# Side-chain swaps in a nanobody against 4a-hydroxytetrahydrobiopterin dehydratase

The target, 4a-hydroxytetrahydrobiopterin dehydratase from Stramenopiles: MLSLRKLSASPLVLVARGLSTRVTPTLLTETERAVAFQQITGAWQRVPERDAIRRSFEFRDFNEAWGFMGRSALLAEQMGHHPEWFNVYNRVDVTLSTHDCGGLSKNDIDMAIAMNSYAQAV

The starting nanobody: EVQLVESGGGLVQPGRSLTLSCAASGFTSSSYLMGWYRQAPGKQRELVAAIHGSGIYYADSVKGRFTISRDNAKNSIYLQMNSLRPEDTALYYCARDDRDSTELDFVWGQGTQVTVSS

The predicted pose of the binder on its target:
């Protein structure tokens, strides 16, 4: 009831960003991981000694890689959750983990699923 | 060395019950995430229920009808399936998390067939 008093950006922009970024990420439980990993197995792999997942994407050329990165970056900003990634020409190496909870959260899984879809659409 | 052996499948009429068992060997099952998956013909394998420590998960399609449980003395997990429906017809697999691999996959049993038809 009370906390809408702070004026910063337009109310519509804050509401949209708040809806996408207001959920505090929590570390996935083992049973949640069982559900989540089923959706991305075969494409993503565990990072050794870190609670993170990684995938390398290889595209036909830089235009496809950039299109993939551009679309992914827009989602990352909407979610308030950004990948660790590296690009050389047609290759994009992506690592996902959630700093705020020290490991994998739902945000990492949602991002991985979306990136898989974006890679197929280039 | 690591083995998961499912049993208890069969042909049953709608509304009846079955209990599936999974005997684990070569590891201590209570130290791992364990689960039941099912695969109907032409469909992807789907998680039905999972257990790790005190945490339990059920797929929405089976909540209230299926119960996963564990017997540490027998190194086994179970799936009690009540009020079975034709849609529950599938090959049911016991699974263990394969945390020692970089792959996001599981260690699987051979499967036990459950067929629900009138």
């Amino acid at each position: 009831m009370l906390s809408l008093r702070k004026l910063s950006a337009s109310p519509l922009v804050l509401v949209a960003r708040g809806l996408s970024t207001r959920v505090t990420p929590t570390l996935l439980t083992e049973t949640e991981r069982a559900v989540a990993f089923q959706q991305i197995t075969g494409a993503w792999q565990r990072v050794p000694e870190r609670d993170a997942i990684r995938r390398s994407f290889e595209f036909r050329d830089f235009n496809e890689a950039w299109g993939f990165m551009g679309r992914s970056a827009l989602l990352a900003e909407q979610m308030g959750h950004h990948p660790e990634w590296f690009n050389v020409y047609n290759r994009v190496d992506v690592t996902l983990s959630t700093h705020d909870c020290g490991g994998l959260s739902k945000n990492d899984i949602d991002m991985a699923i979306a990136m898989n879809s974006y890679a197929q659409a280039v | 060395e690591v083995q998961l052996v499912e049993s208890g499948g069969g042909l049953v009429q709608p509304g009846r019950s079955l209990t599936l068992s999974c005997a684990a060997s070569g590891f201590t099952s209570s130290s791992y995430l364990m689960g039941w998956y099912r695969q109907a013909p032409g469909k992807q394998r789907e998680l039905v229920a999972a257990i790790h420590g005190s945490g339990i998960y059920y797929a929405d399609s089976v909540k209230g009808r299926f119960t996963i449980s564990r017997d540490n003395a027998k190194n086994s997990i179970y799936l009690q399936m009540n009020s079975l429906r034709p849609e529950d017809t599938a090959l049911y697999y016991c699974a263990r998390d394969d945390r020692d691999s970089t792959e996001l996959d599981f260690v699987w049993g051979q499967g036990t067939q459950v067929t629900v038809s009138s």

Residues are numbered sequentially along each chain, not by an antibody scheme. All structures and binding outcomes came from prediction, with nothing measured.

The site ran along a target helix bearing Glu30, Thr31, Ala34, Val35, Phe37, Gln38 and Ile40, then into a loop containing Thr41, Trp44, Gln45 and Arg46, with Ile53 on a nearby strand. The nanobody faced the helix with its framework and its first two complementarity-determining regions, CDR1 and CDR2. Its CDR3 reached both helix and loop.

## 1. D98L

Asp98, in the binder's CDR3, only grazed target Arg46. Its replacement with leucine was disfavored by the calculation, and the starting design remained the current lead.

The mutant could not be placed reliably on the target. This position may prefer a polar side chain, although the contacts did not establish why.

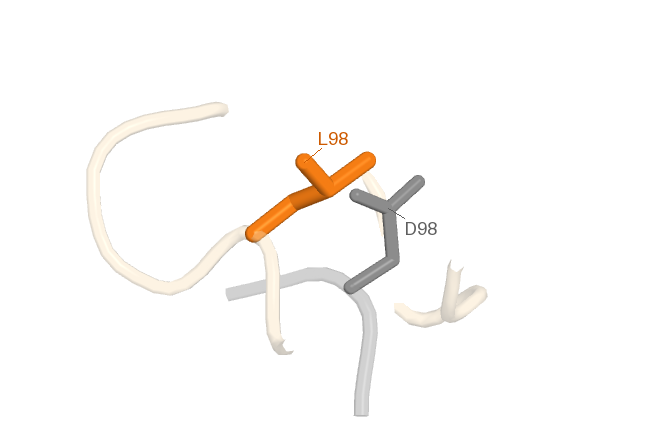
The D98L swap, with no target residue near enough to draw; close-ups show old side chains in gray, new ones in orange and target residues in blue. Here and below, any dashes link polar atoms that lie close in one sampled model; the text follows the consensus of the predictions, so the two can differ.

## 2. I51L

Ile51 in CDR2, which had only marginal contact with target Thr31, was changed to its isomer leucine. The mutant was expected to be a weaker binder and was set aside.

No dependable complex emerged. So little contact could hardly explain the loss, but the branching of isoleucine may have helped support CDR2.

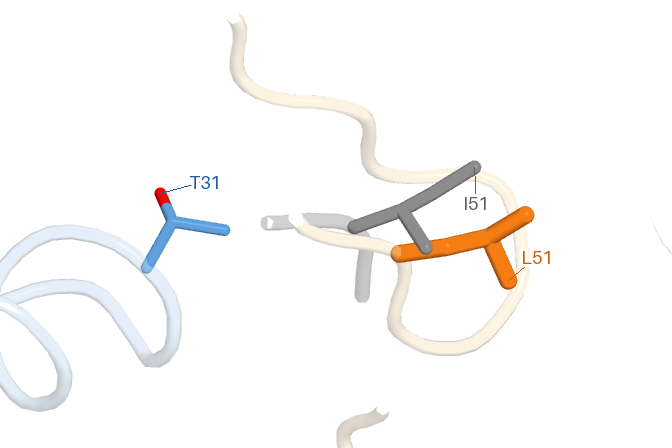
The I51L swap beside target Thr31.

## 3. T102P and L104F

Two CDR3 residues changed together. Thr102 had formed a backbone-to-backbone hydrogen bond with target Arg46, while Leu104 had nestled among target Phe37, Ile40, Thr41, Trp44, Arg46 and Ile53. The pair was expected to reduce affinity and was not kept.

The binding geometry became uncertain. Proline lacks a backbone amide hydrogen and could have disrupted the pairing, while phenylalanine could have crowded the pocket. Neither effect was isolated.

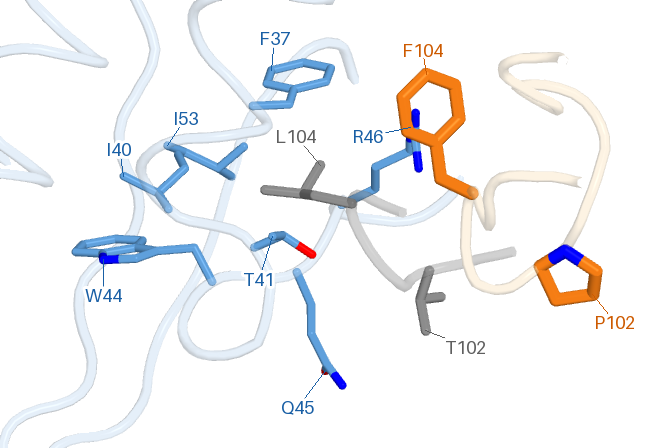
T102P and L104F laid onto the earlier design's pose, with target residues including Phe37, Trp44 and Arg46.

## 4. S101P

Ser101 in CDR3, whose backbone hydrogen-bonded to target Arg46, became proline. The calculation disfavored this swap, so serine stayed.

The model gave no trustworthy arrangement of the two chains. Proline's ring restricts the backbone and may have been incompatible with the shape CDR3 needed here.

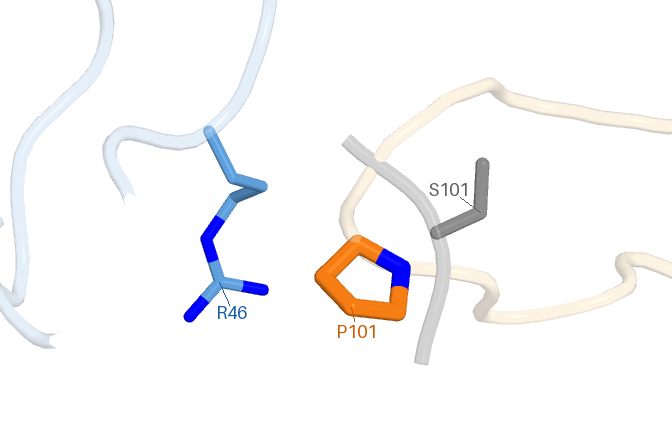
The S101P swap beside target Arg46.

## 5. G55D

Gly55 in CDR2 lay just within reach of target Thr31 and was replaced with aspartate. The mutant was expected to be a much stronger binder and became the current lead.

Asp55 rested against target Thr31 and hydrogen-bonded to Thr29, Thr31 and the backbone of Thr31. The start of a helix exposes amide groups and carries a partial positive charge. A carboxylate suits that setting, especially with threonine hydroxyls nearby, which probably explained the gain.

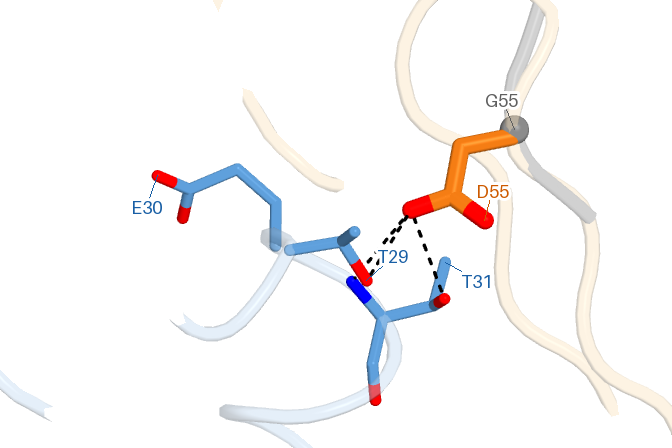
The G55D swap with target Thr29, Glu30 and Thr31.

## 6. R99E and S101R

In the current lead, CDR3 residues Arg99 and Ser101 each merely brushed target Arg46. Changing them to glutamate and arginine, respectively, was expected to reduce affinity sharply, and both swaps were dropped.

New contacts could not be assigned with confidence. Glu99 might have been repelled by target Glu30, and Arg101 might have been too bulky or too positive beside target Arg46. The double mutant could not separate these possibilities.

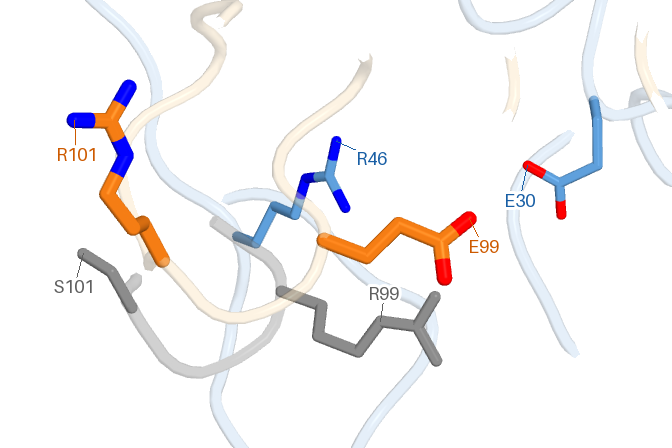
R99E and S101R with target Glu30 and Arg46.

## 7. E103P

Glu103 in CDR3 hydrogen-bonded to target Gln45 and, through its backbone, to Arg46. Proline in its place was strongly disfavored by the calculation, and glutamate was retained.

The prediction settled on no clear binding mode. Proline removed the polar side chain and constrained the backbone, so it plausibly disturbed both interactions with the target loop.

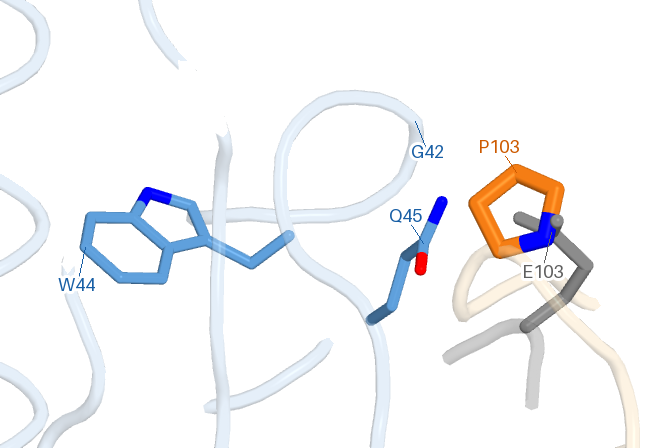
The E103P swap with target Gly42, Trp44 and Gln45.

## 8. T102V

Binder Thr102, paired through its backbone with target Arg46, was exchanged for the similarly shaped valine. Predicted affinity was essentially unchanged, and the current lead kept threonine.

Val102 preserved the backbone bond and leaned on target Gln45. The threonine hydroxyl therefore seemed dispensable, as would be expected if the main chain did most of the work.

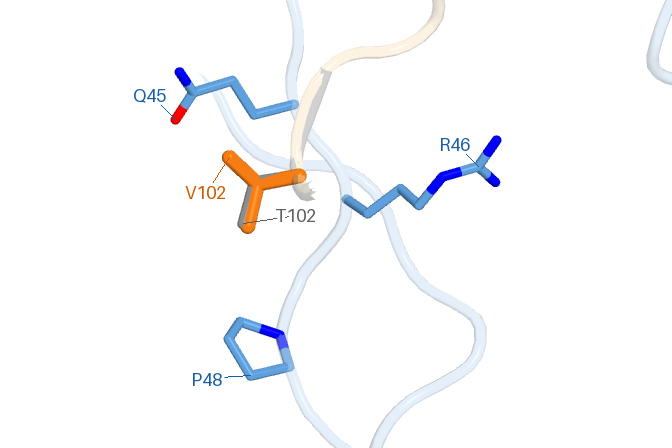
The T102V swap with target Gln45, Arg46 and Pro48.

## 9. D98N and F106W

This mutant altered two CDR3 residues: Asp98, at the fringe of target Arg46, and Phe106, which lay against target Ala34. The combination was expected to enhance affinity, and both swaps were carried forward.

The backbone of Asn98 now hydrogen-bonded to Arg46, and Trp106 maintained the contact with Ala34. Binder Asp55 also gained a hydrogen bond to the backbone of target Glu30. Removing a charge may have adjusted CDR3, or the larger ring may have covered the helix better, but neither swap could be credited alone.

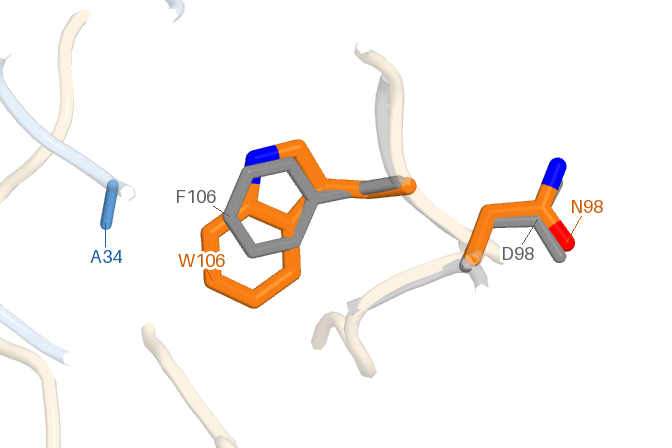
D98N and F106W with target Ala34.

## 10. S101W

Binder Ser101, still in only light contact with target Arg46, was replaced with tryptophan. This mutant was expected to be a far weaker binder and was discarded.

It had no credible docked arrangement. The likeliest reading was that the large indole ring could not fit between CDR3 and the target loop.

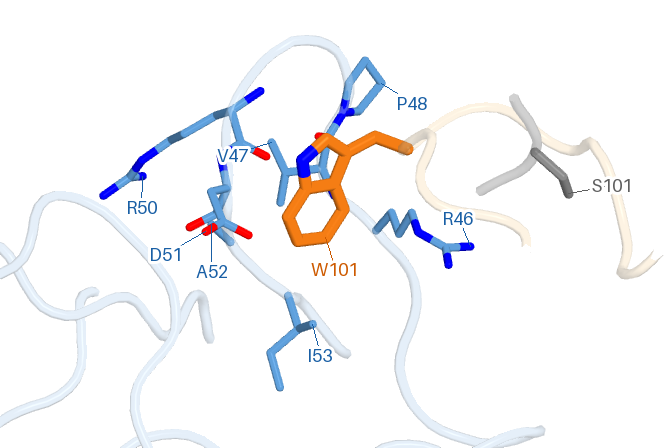
S101W laid onto the earlier design's pose, with target residues including Arg46, Pro48, Asp51 and Ile53.

## 11. T102I

Binder Thr102 now touched target Gln45 as well as pairing with the backbone of Arg46. The calculation neither favored nor disfavored isoleucine here, and the current lead stood.

Ile102 kept both interactions. Threonine, valine and isoleucine all branch at the beta carbon and suit an extended backbone, which may be why they were interchangeable.

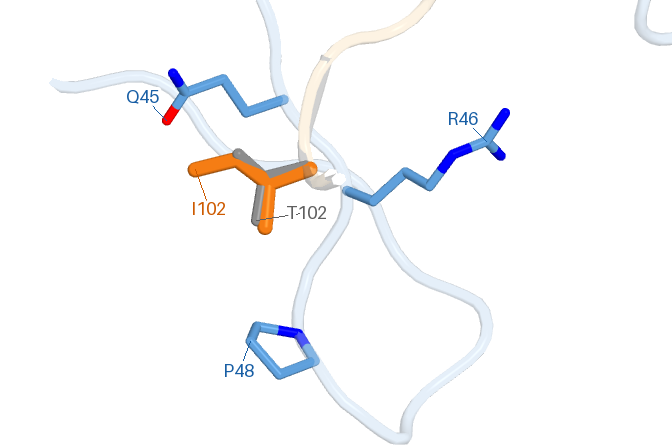
The T102I swap with target Gln45, Arg46 and Pro48.

## 12. H52E

His52 in CDR2, which sat against target Glu30, became glutamate. The mutant was expected to bind about as well as the current lead and was not adopted.

Glu52 still contacted Glu30, bringing like charges together, and binder Leu104 lost its backbone hydrogen bond to target Thr41. These contacts did not explain the neutral result, though water may have screened the repulsion.

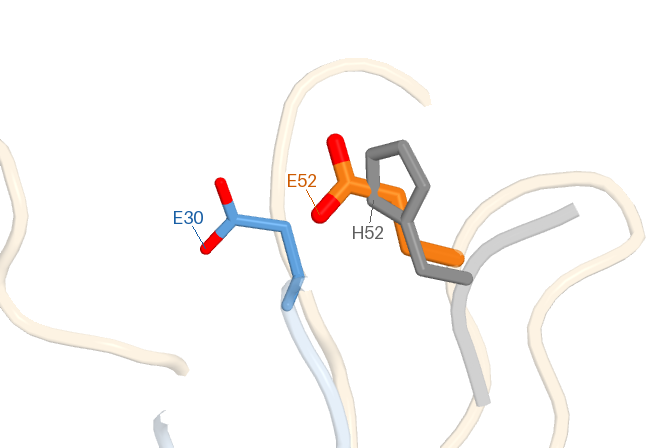
The H52E swap beside target Glu30.

## 13. L33T

Leu33 in CDR1 lay across target Glu30, Thr31 and Ala34. Its swap to threonine was favored by the calculation and entered the current lead.

Thr33 only skimmed Glu30 and Ala34. Meanwhile, the backbone hydrogen bond to target Thr41 passed from binder Leu104 to Asp105. A smaller, more polar residue may have let the nanobody settle more comfortably against the helix, despite making less contact itself.

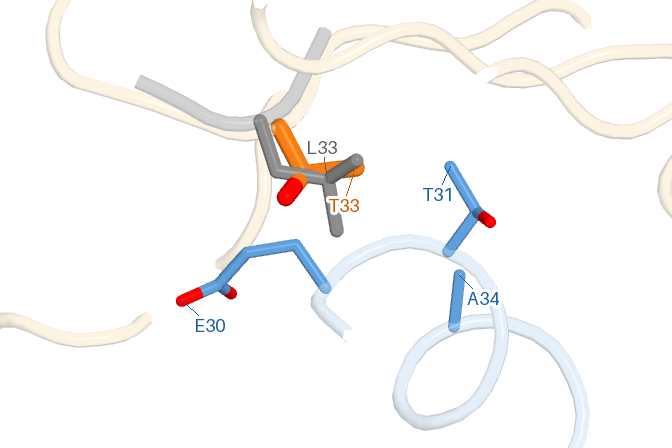
The L33T swap with target Glu30, Thr31 and Ala34.

## 14. L104T

Binder Leu104, seated among target Phe37, Ile40, Thr41, Trp44, Arg46 and Ile53, was changed to threonine. The swap was expected to reduce affinity greatly, so leucine stayed.

The complex could no longer be modelled with confidence. Threonine was probably too short and polar for this largely hydrophobic pocket. The earlier phenylalanine mutant was consistent with a need for leucine's shape, although its accompanying proline clouded the comparison.

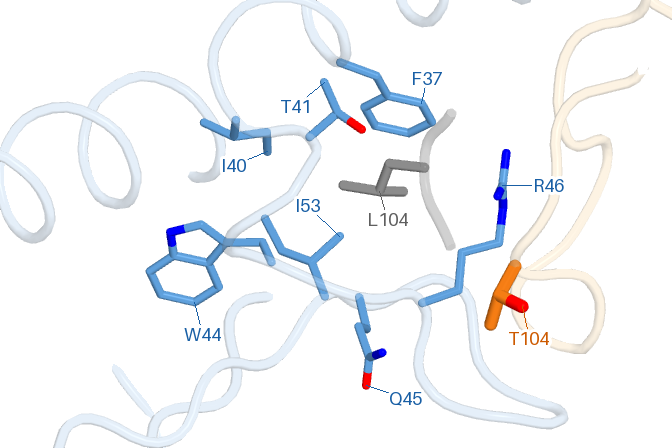
L104T laid onto the earlier design's pose, with target residues including Phe37, Ile40, Trp44 and Ile53.

## 15. I56T

Ile56 in CDR2 made only glancing contact with target Thr31. Threonine in its place left expected affinity about level, and isoleucine was retained.

Thr56 was equally peripheral. Binder Ala50 lost contact with target Thr31, and Asp55 lost its bond to the backbone of target Glu30, suggesting that neither interaction was essential.

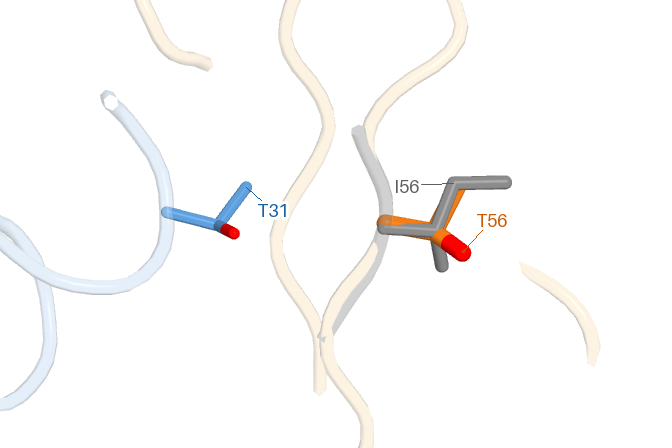
The I56T swap beside target Thr31.

## 16. S101H

Binder Ser101, on the margin of target Arg46, became histidine. The mutant was expected to be a weaker binder and was not taken forward.

His101 scarcely engaged Arg46 either, while binder Glu103 lost its hydrogen bond to target Gln45 and Leu104 lost contact with target Ile53. The ring may have displaced the neighboring stretch of CDR3. A need for a small residue with an unconstrained backbone would fit every mutant at this position.

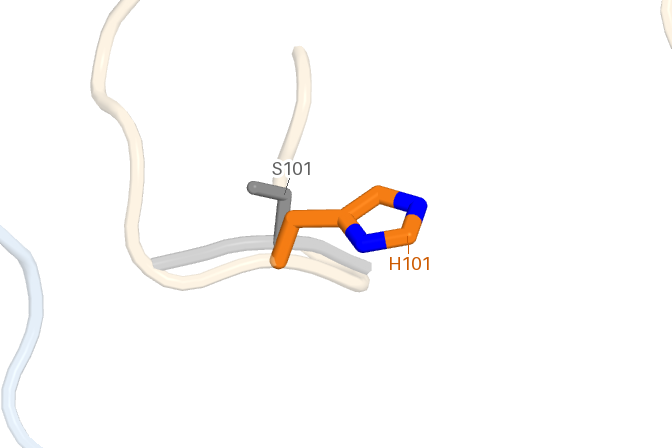
The S101H swap, with no target residue near enough to draw.

## The final design and what the target wants

The best design carried L33T, G55D, D98N and F106W. It had a confidently predicted interface and was expected to be a much stronger binder than the starting nanobody.

Its sequence: EVQLVESGGGLVQPGRSLTLSCAASGFTSSSYTMGWYRQAPGKQRELVAAIHGSDIYYADSVKGRFTISRDNAKNSIYLQMNSLRPEDTALYYCARDNRDSTELDWVWGQGTQVTVSS

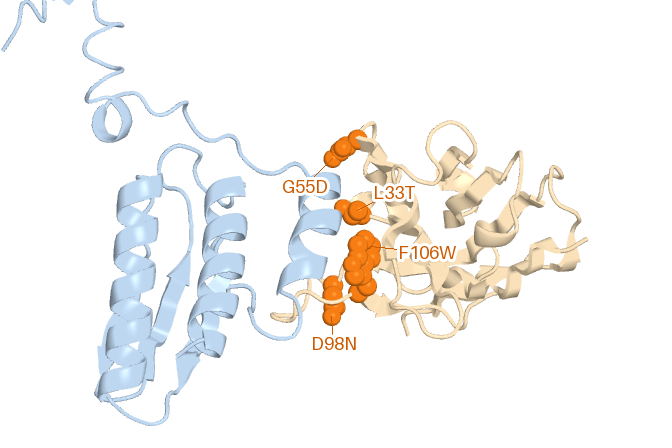
The final complex, with the target in pale blue, the binder in pale orange and side chains that differ from the start as orange spheres.

Along the target helix, the predictions favored aspartate at binder position 55, hydrogen-bonding around target Thr29 and Thr31, and the small, polar threonine over leucine at position 33. Binder Tyr37, Leu47 and Tyr57 covered more of the helix but were never varied. Asn98 and Trp106 were favored as a pair, and binder Arg99 formed a salt bridge with target Glu30 in the final model.

Along the target loop, the predictions favored leucine at binder position 104 to fill the hydrophobic pocket, glutamate at 103 to meet target Gln45, and serine at 101. Position 102 accepted each beta-branched residue while its backbone paired with target Arg46. By the same calculations, the changes to avoid were proline in this stretch of CDR3, bulk at 101, a short polar residue at 104, and leucine at 51 or 98.